Student: What is the target, and where is the site?

Tutor: It is a Pseudomonas protein containing an Mrr-like restriction system N-terminal domain. The site is mostly helical, with neighbouring loops.

Student: The target sequence is: MTNIEKFDEIASKLLSYLGATFPIPSNVGLGSLRLKESAKGTFDPVTETTTGGEPETEDEKYFTPTVAWLEQAGYIQKSKAGHHHGLVLTEKGLDLLGIAPSALTRQG

The starting binder, a nanobody, is: QVQLQESGGGLVQPGGSLRLSCAASGSTISTYSMGWYRQPPGKQREWVATITSSGTTFYADSVKGRFAISRDNAKNTVYLQMNDLKPEDTAVYYCNALRLLRASWGQGTQVTVSS

Co-folded model of the target and the binder:
Amino acid sequence: MTNIEKFDEIASKLLSYLGATFPIPSNVGLGSLRLKESAKGTFDPVTETTTGGEPETEDEKYFTPTVAWLEQAGYIQKSKAGHHHGLVLTEKGLDLLGIAPSALTRQG
Amino acid sequence: QVQLQESGGGLVQPGGSLRLSCAASGSTISTYSMGWYRQPPGKQREWVATITSSGTTFYADSVKGRFAISRDNAKNTVYLQMNDLKPEDTAVYYCNALRLLRASWGQGTQVTVSS
């Protein structure tokens, strides 16, 4: 899978997820999007060693840069509303998905 | 440029089932994220379900466990299986195709759930 294809996969999953949660800010991780996470090693305090674990996945590699790019491009934003923190769609993101509410579409 | 046409809408009783189809032309859908949206009477269009190009699915909370999105890339078609239908599922259902932050939309198919 190319870098552009990986970006598009993650972006599509994130935007669809945030479409379902708008306007509540959401903490979104790889698990929220059903992306592959590497297994972490296990620390044994008796031997003071870590065993197991897997290398970083392609999903882990591209997730944070994709989120950052979408924010910088204006499709998503970080937000706080009461006790909720995380990501929410902007008007640009809502327009892309075709779900903008009437209150935000006065000019048509 | 991909072109989309929905079909399979109709009138169904509460508790019933319906399968929508979204036929694509002009391009293959194999690299597209495909979705279903709906616009209830007098309301804004809302997201229903997505299936990514890799086959991963996402659903709105209101339809989880009742609706299933699938794709058949060989037939260039996306489906929405709707089970346990409720009056609040009444809407015009739209298919969309998303790639590289560009969306194409179908014309919609009416689903009416009424006793």
């Amino acid at each position: 899978m190319t870098n552009i294809e990986k970006f598009d996969e993650i972006a599509s999953k994130l935007l669809s997820y945030l479409g379902a949660t708008f306007p509540i800010p959401s903490n979104v991780g790889l698990g929220s999007l059903r992306l592959k996470e590497s297994a972490k090693g296990t620390f044994d305090p008796v031997t003071e060693t870590t065993t197991g674990g897997e290398p970083e996945t392609e999903d882990e590699k591209y997730f944070t840069p994709t989120v950052a790019w979408l924010e910088q491009a204006g499709y998503i934003q970080k937000s706080k509303a009461g006790h909720h923190h995380g990501l929410v769609l902007t008007e640009k993101g809502l327009d892309l998905l075709g779900i903008a509410p009437s209150a935000l579409t006065r000019q048509g | 440029q991909v072109q989309l046409q929905e079909s399979g809408g109709g009138l169904v009783q509460p508790g019933g089932s319906l399968r929508l189809s979204c036929a694509a032309s002009g391009s293959t859908i194999s690299t597209y994220s495909m979705g279903w949206y709906r616009q209830p009477p007098g309301k804004q269009r809302e997201w229903v379900a997505t299936i990514t190009s890799s086959g991963t699915t996402f659903y709105a909370d209101s339809v989880k466990g009742r609706f299933a999105i699938s794709r058949d890339n060989a037939k260039n078609t996306v489906y929405l299986q709707m089970n346990d239908l409720k009056p609040e599922d009444t809407a015009v259902y739209y298919c969309n195709a998303l790639r590289l932050l560009r969306a194409s939309w179908g014309q919609g198919t009416q689903v009416t759930v009424s006793s």

How should I read the trials?

Tutor: All structures and changes in binding are computed, not measured. Each trial mutates the best binder so far, called the reference. Contact partners belong to the target unless I say otherwise. Numbering is sequential along each chain, not an antibody scheme.

Student: The first trial changes phenylalanine 58 to leucine in CDR2 and arginine 102 to isoleucine in CDR3. Phe58 grazes Lys13, Ser32 and Leu33, and Arg102 grazes Leu96. What happens?

Tutor: The pair is a predicted gain and becomes the reference. Leu58 rests against Tyr17, while Ile102 still only skims Leu96. The smaller leucine may fit better, but this trial cannot separate the mutations.

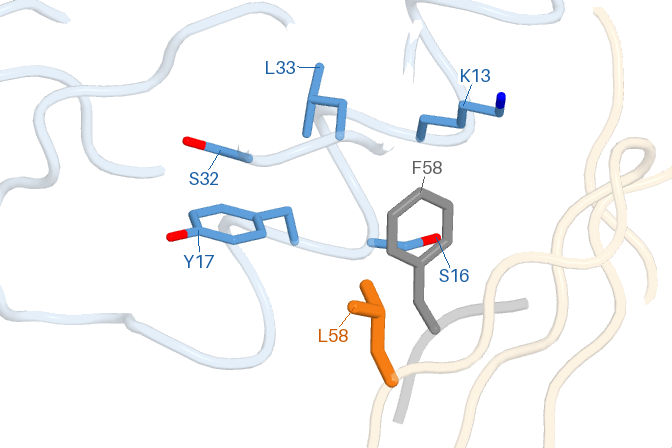
Phenylalanine 58 to leucine near target Lys13, Tyr17 and Leu33, with the old side chain gray, the new one orange and target residues blue. Throughout, dashed lines are the polar contacts of just the one model drawn; a bond that most other predictions lack is treated as absent in the text.

Student: What about serine 33 to leucine in CDR1, with serine 54 to proline in CDR2? These serines lightly touch Ser12 and Glu9, respectively.

Tutor: They give a large predicted loss, with no reliable binding pose. Leucine may crowd the target, or proline may distort the loop.

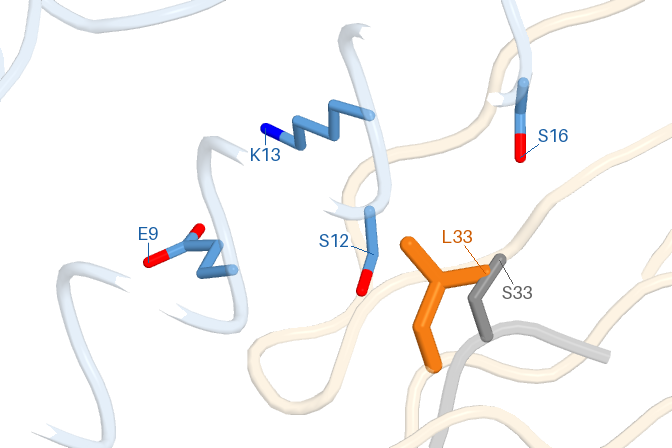
Serine 33 to leucine, with target Ser12, Lys13 and Ser16.

Student: And leucine 58 to tyrosine with isoleucine 102 to arginine, where the old residues meet Tyr17 and skim Leu96?

Tutor: That ranks far lower, and its placement is uncertain. A ring at 58 may be too bulky, though the restored arginine could contribute.

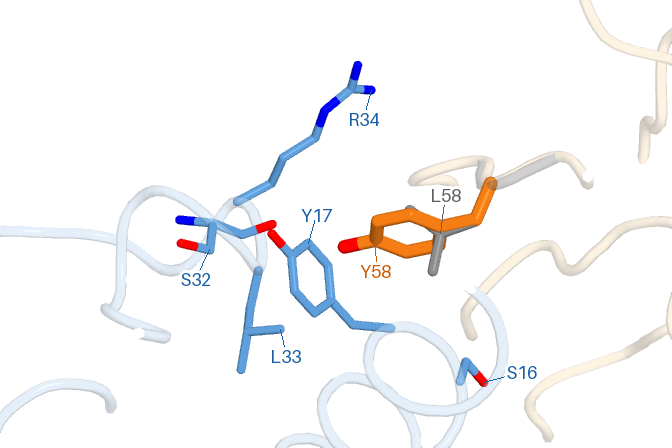
Leucine 58 to tyrosine, overlaid on the earlier pose near target Tyr17 and Leu33.

Student: Next come threonine 56 to aspartate in CDR2 and arginine 99 to tryptophan in CDR3. Thr56 brushes Lys13 and Arg34, and Arg99 brushes Asp8.

Tutor: Predicted binding is about the same, so the reference stays. Asp56 forms a salt bridge with Lys13 but approaches the negative Glu9, so attraction and repulsion may cancel. Trp99 hardly reaches Asp8.

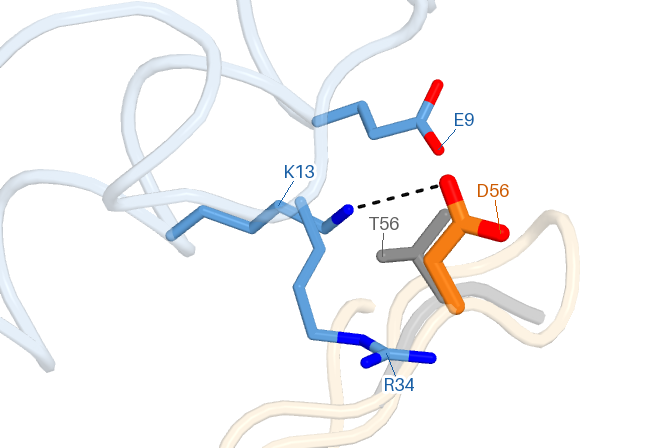
Threonine 56 to aspartate beside target Glu9 and Lys13, with the old binder overlaid on the new pose.

Student: What about serine 54 to aspartate alone, given the serine's faint contact with Glu9?

Tutor: It is predicted to improve binding and is kept. Asp54 makes a salt bridge with Lys13, which here apparently outweighs lying against the like-charged Glu9.

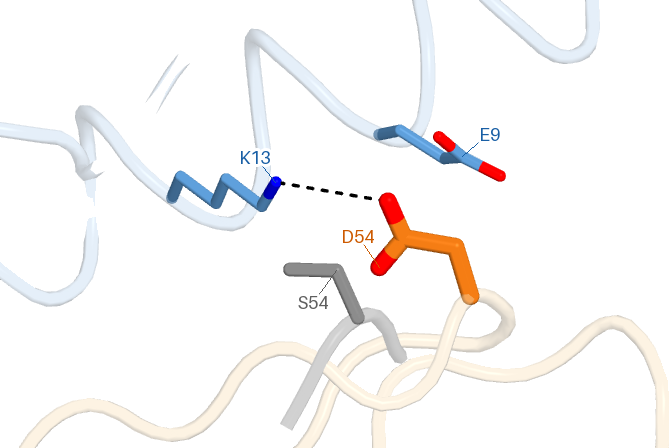
Serine 54 to aspartate, with target Glu9 and Lys13.

Student: In CDR2, the backbone of Thr57 hydrogen-bonds to Arg34. How does threonine 57 to tryptophan fare?

Tutor: It ranks higher and joins the reference. The bond survives, and Trp57 also lies against Arg34, probably because a broad ring suits arginine's long, flat-tipped side chain. The binder's Ser33 gains a hydrogen bond to Ser12 too.

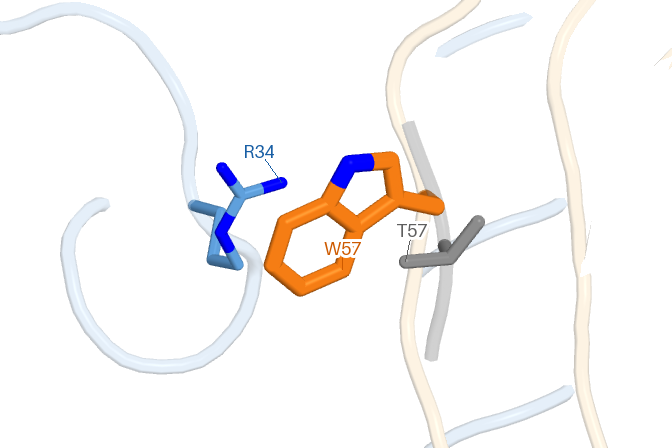
Threonine 57 to tryptophan, beside target Arg34.

Student: Then what does serine 33 to phenylalanine do at that bond to Ser12?

Tutor: It is expected to hurt badly. Phe33 presses against Ser12, Lys13 and Ser16, but the bond disappears, as does one from the binder's Thr50 to Ser16. The ring probably wedges the surfaces apart.

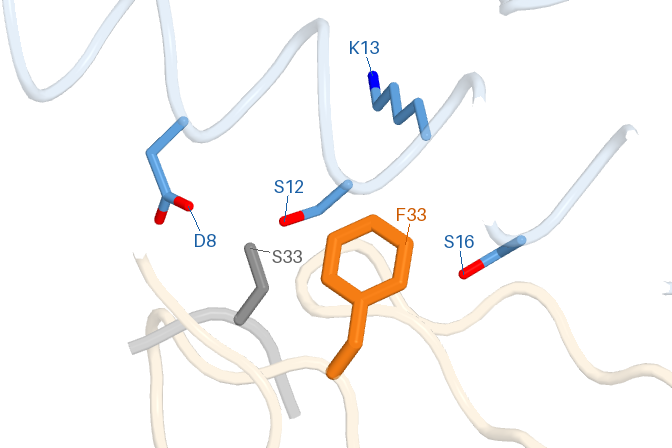
Serine 33 to phenylalanine, with target Ser12, Lys13 and Ser16.

Student: Take aspartate 54 to serine with leucine 58 to tyrosine. Asp54 now touches Met1 near Glu9, while Leu58 nestles against Lys13, Leu33 and Arg34.

Tutor: The result is a large predicted loss. Ser54 hydrogen-bonds to Glu9 and Lys13, but Tyr58 makes only glancing contacts, and the binder's Ser33 loses its bond. Poor tyrosine fit is plausible, though not isolated.

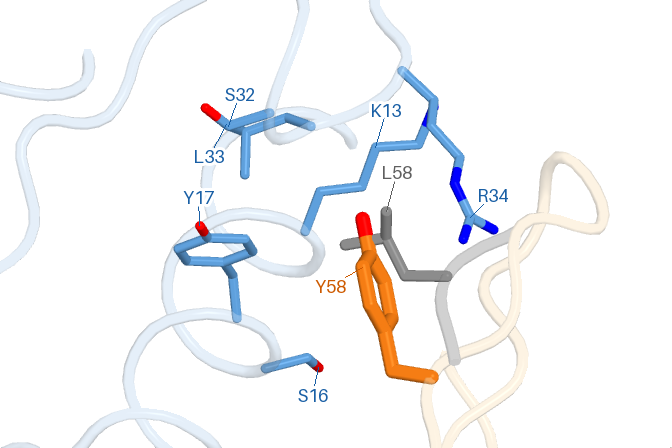
Leucine 58 to tyrosine, with target Lys13, Tyr17, Leu33 and Arg34.

Student: How about leucine 58 to isoleucine with leucine 101 to glutamine? Leu58 has those same partners, and Leu101, in CDR3, sits among Phe7, Trp69, Leu70, Tyr75 and Leu96.

Tutor: This ranks far lower and yields no trustworthy pose. Burying a polar amide in that hydrophobic pocket is probably costly, although isoleucine could share the blame.

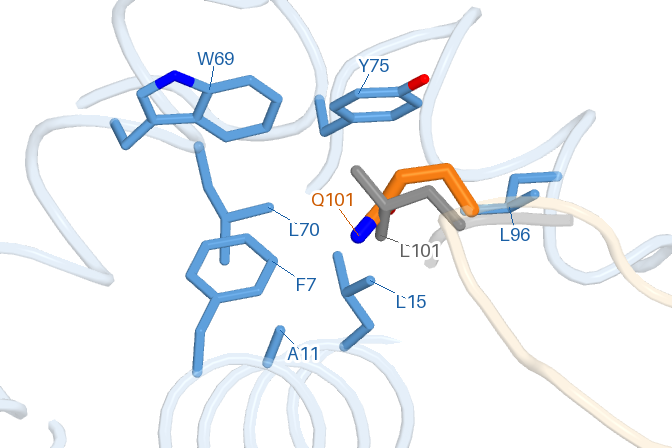
Leucine 101 to glutamine, amid target Phe7, Trp69, Leu70, Tyr75 and Leu96.

Student: Now aspartate 54 to serine comes with leucine 100 to alanine. Asp54 lies by Met1 and Glu9. Leu100, in CDR3, touches Ile4 and hydrogen-bonds to Asp8 through its backbone.

Tutor: Together they are expected to help, and both are carried forward. Ser54 makes backbone and side-chain hydrogen bonds with Glu9, and Ala100 retains the bond to Asp8. Aspartate was favored earlier, but its salt bridge may matter less since Trp57 arrived. Neither mutation can take sole credit.

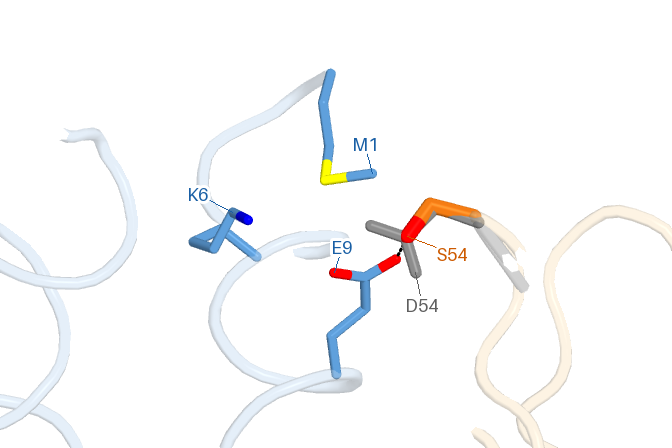
Aspartate 54 to serine, with target Met1 and Glu9.

Student: With Ser54 bonded to Glu9, what comes of serine 54 to tyrosine?

Tutor: It is predicted to impair binding sharply. Tyr54 reaches Met1 and hydrogen-bonds to Glu5. The binder's positions 53 and 54 both lose their bonds to Glu9, and a new one from its Thr56 apparently cannot compensate.

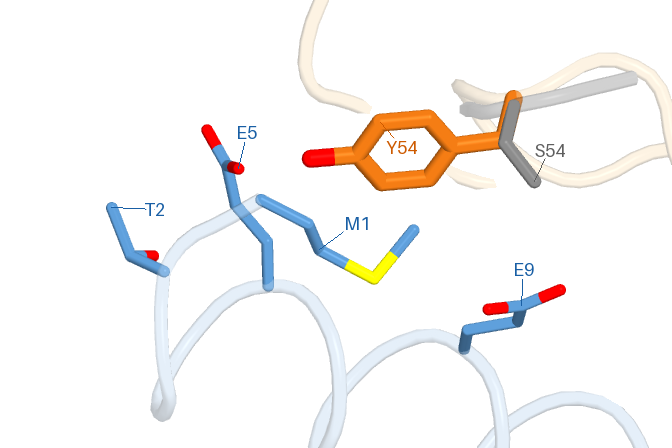
Serine 54 to tyrosine, with target Met1, Glu5 and Glu9.

Student: What about leucine 58 to isoleucine with leucine 101 to methionine, one beside Lys13, Leu33 and Arg34, the other in the hydrophobic pocket?

Tutor: The prediction is essentially unchanged, and neither is kept. Ile58 has the same partners, while Met101 fills the pocket, trading Leu96 for Leu15. Since isoleucine is tolerated here, glutamine probably caused the earlier loss.

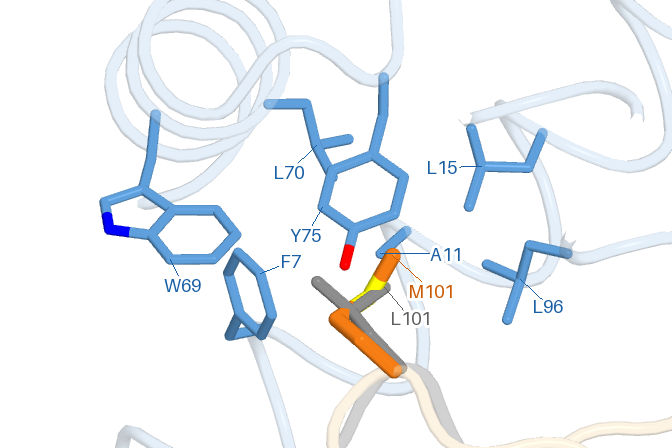
Leucine 101 to methionine, amid target Phe7, Leu15, Trp69, Leu70 and Tyr75.

Student: And serine 54 to arginine with leucine 101 to valine, starting from the Glu9 bonds and that same pocket?

Tutor: That brings a large predicted loss. Arg54 forms a salt bridge with Glu9 but nears the positive Lys6. Val101 reaches only Tyr75 and Leu96. Repulsion, an underfilled pocket or both could be responsible.

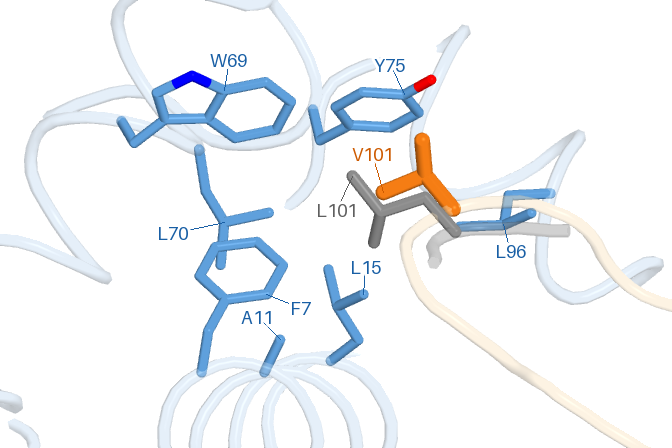
Leucine 101 to valine, amid target Phe7, Trp69, Leu70, Tyr75 and Leu96.

Student: Consider threonine 56 to leucine with tryptophan 57 to threonine. Thr56 hydrogen-bonds to Lys13, and Trp57 both bonds to and leans on Arg34.

Tutor: The variant ranks far lower. Both new residues merely brush the target. Losing the two hydrogen bonds and the ring's contact probably loosens CDR2.

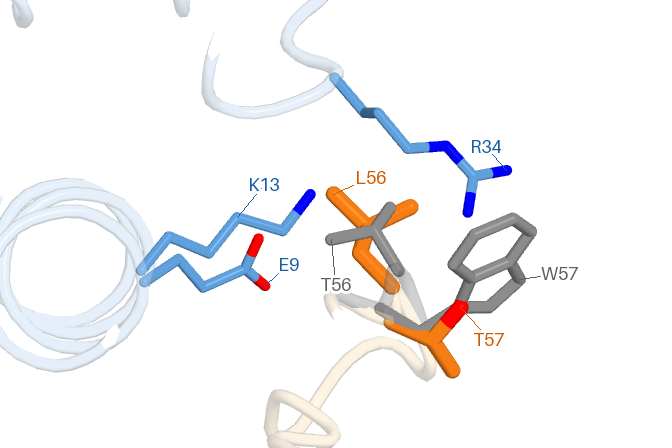
Threonine 56 to leucine and tryptophan 57 to threonine, with target Glu9, Lys13 and Arg34.

Student: What does leucine 58 to phenylalanine do alone, where leucine meets Lys13, Leu33 and Arg34?

Tutor: It is expected to hurt considerably. Phe58 contacts Lys13 and Ser16 instead, and the binder's Ser53 and Ser54 each lose a bond to Glu9. The ring seems to displace the loop, which also fits both tyrosine results.

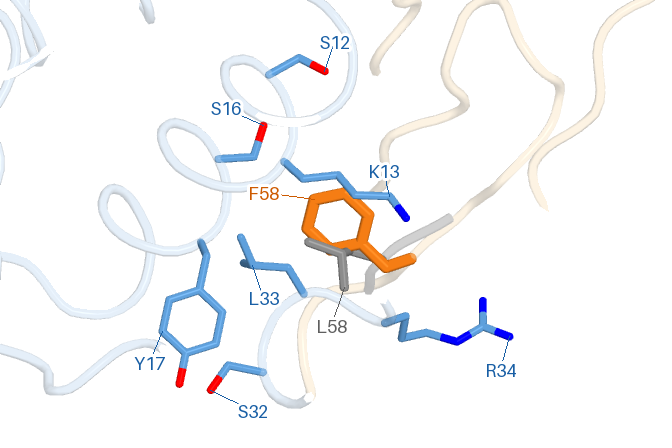
Leucine 58 to phenylalanine, with target Lys13, Ser16, Leu33 and Arg34.

Student: How about leucine 58 to glycine, from the same contacts, with arginine 99 to tyrosine, where arginine skims Asp8?

Tutor: Those are predicted to impair binding severely. Tyr99 lies against Asp8, but Gly58 makes no lasting contact, and the binder's Trp57 loses its bond to Arg34. Removing the leucine plausibly leaves CDR2 unsupported, though tyrosine may contribute.

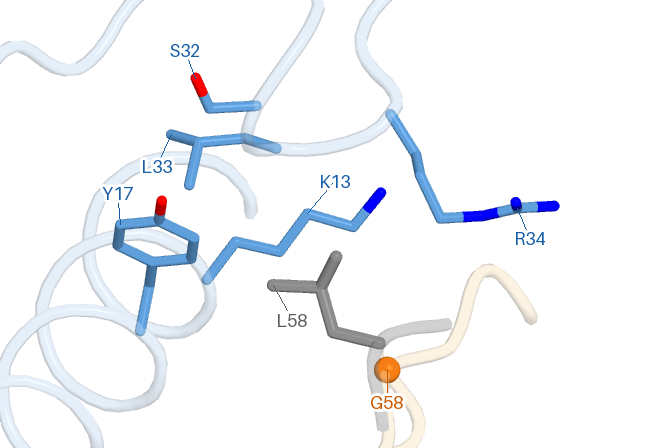
Leucine 58 to glycine, with target Lys13, Leu33 and Arg34.

Student: In CDR2, Ser53 hydrogen-bonds to Glu9. What about serine 53 to histidine?

Tutor: It ranks about level, so the reference stands. His53 touches Met1 and bonds to the backbone of Glu5, perhaps offsetting the weaker hold on Glu9.

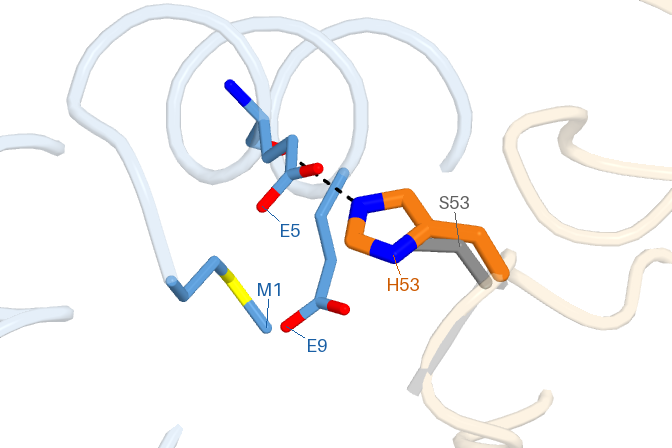
Serine 53 to histidine, with target Met1, Glu5 and Glu9.

Student: And serine 54 to glycine with threonine 56 to valine, where the old residues hydrogen-bond to Glu9 and Lys13, respectively?

Tutor: The predicted loss is large. Gly54 keeps only the backbone bond, and Val56 just grazes Lys13 and Arg34. Each loses a hydroxyl, which probably matters beside these charged residues.

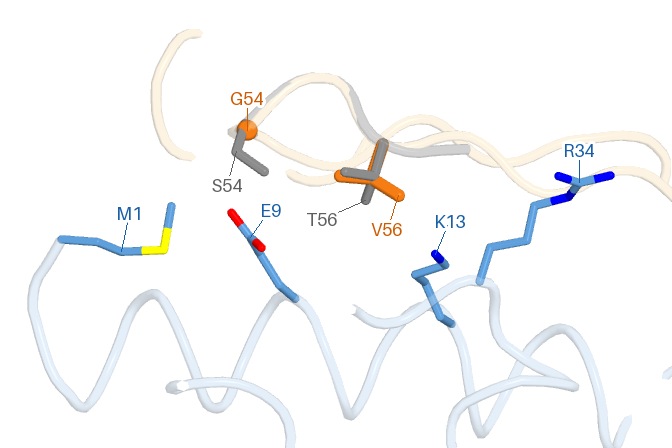
Serine 54 to glycine and threonine 56 to valine, with target Glu9, Lys13 and Arg34.

Student: Which design is best overall?

Tutor: The reference from trial 10, whose sequence is: QVQLQESGGGLVQPGGSLRLSCAASGSTISTYSMGWYRQPPGKQREWVATITSSGTWLYADSVKGRFAISRDNAKNTVYLQMNDLKPEDTAVYYCNALRALIASWGQGTQVTVSS

It differs from the start at Trp57, Leu58, Ala100 and Ile102. It ranks far higher, and its interface is predicted with confidence.

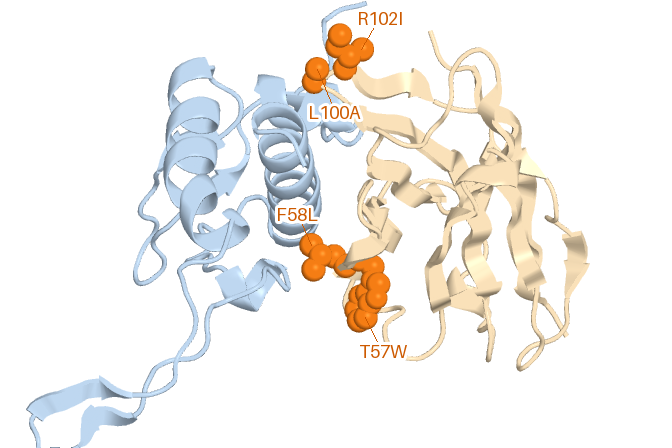
The final complex, with the target pale blue, the binder pale orange and the side chains that differ from the start as orange spheres.

Student: So what does this target want from a binder?

Tutor: The predictions favor leucine or methionine at binder position 101, filling the pocket around Trp69. In CDR2, they favor tryptophan at 57 against Arg34, and leucine or isoleucine at 58 against Lys13 and Leu33. Small polar residues suit 33, 54 and 56, facing Ser12, Glu9 and Lys13. Position 53 accepts histidine, and alanine suffices for the backbone bond at 100. The binder's Tyr37, Trp47, Leu98 and Trp105 add hydrophobic contacts but are untested.

The predictions disfavor bulk at 33 or 54 and aromatic rings at 58. Paired mutations also argue, less certainly, against glycine at 58, hydrophobic replacements at 56, and polar or short side chains at 101.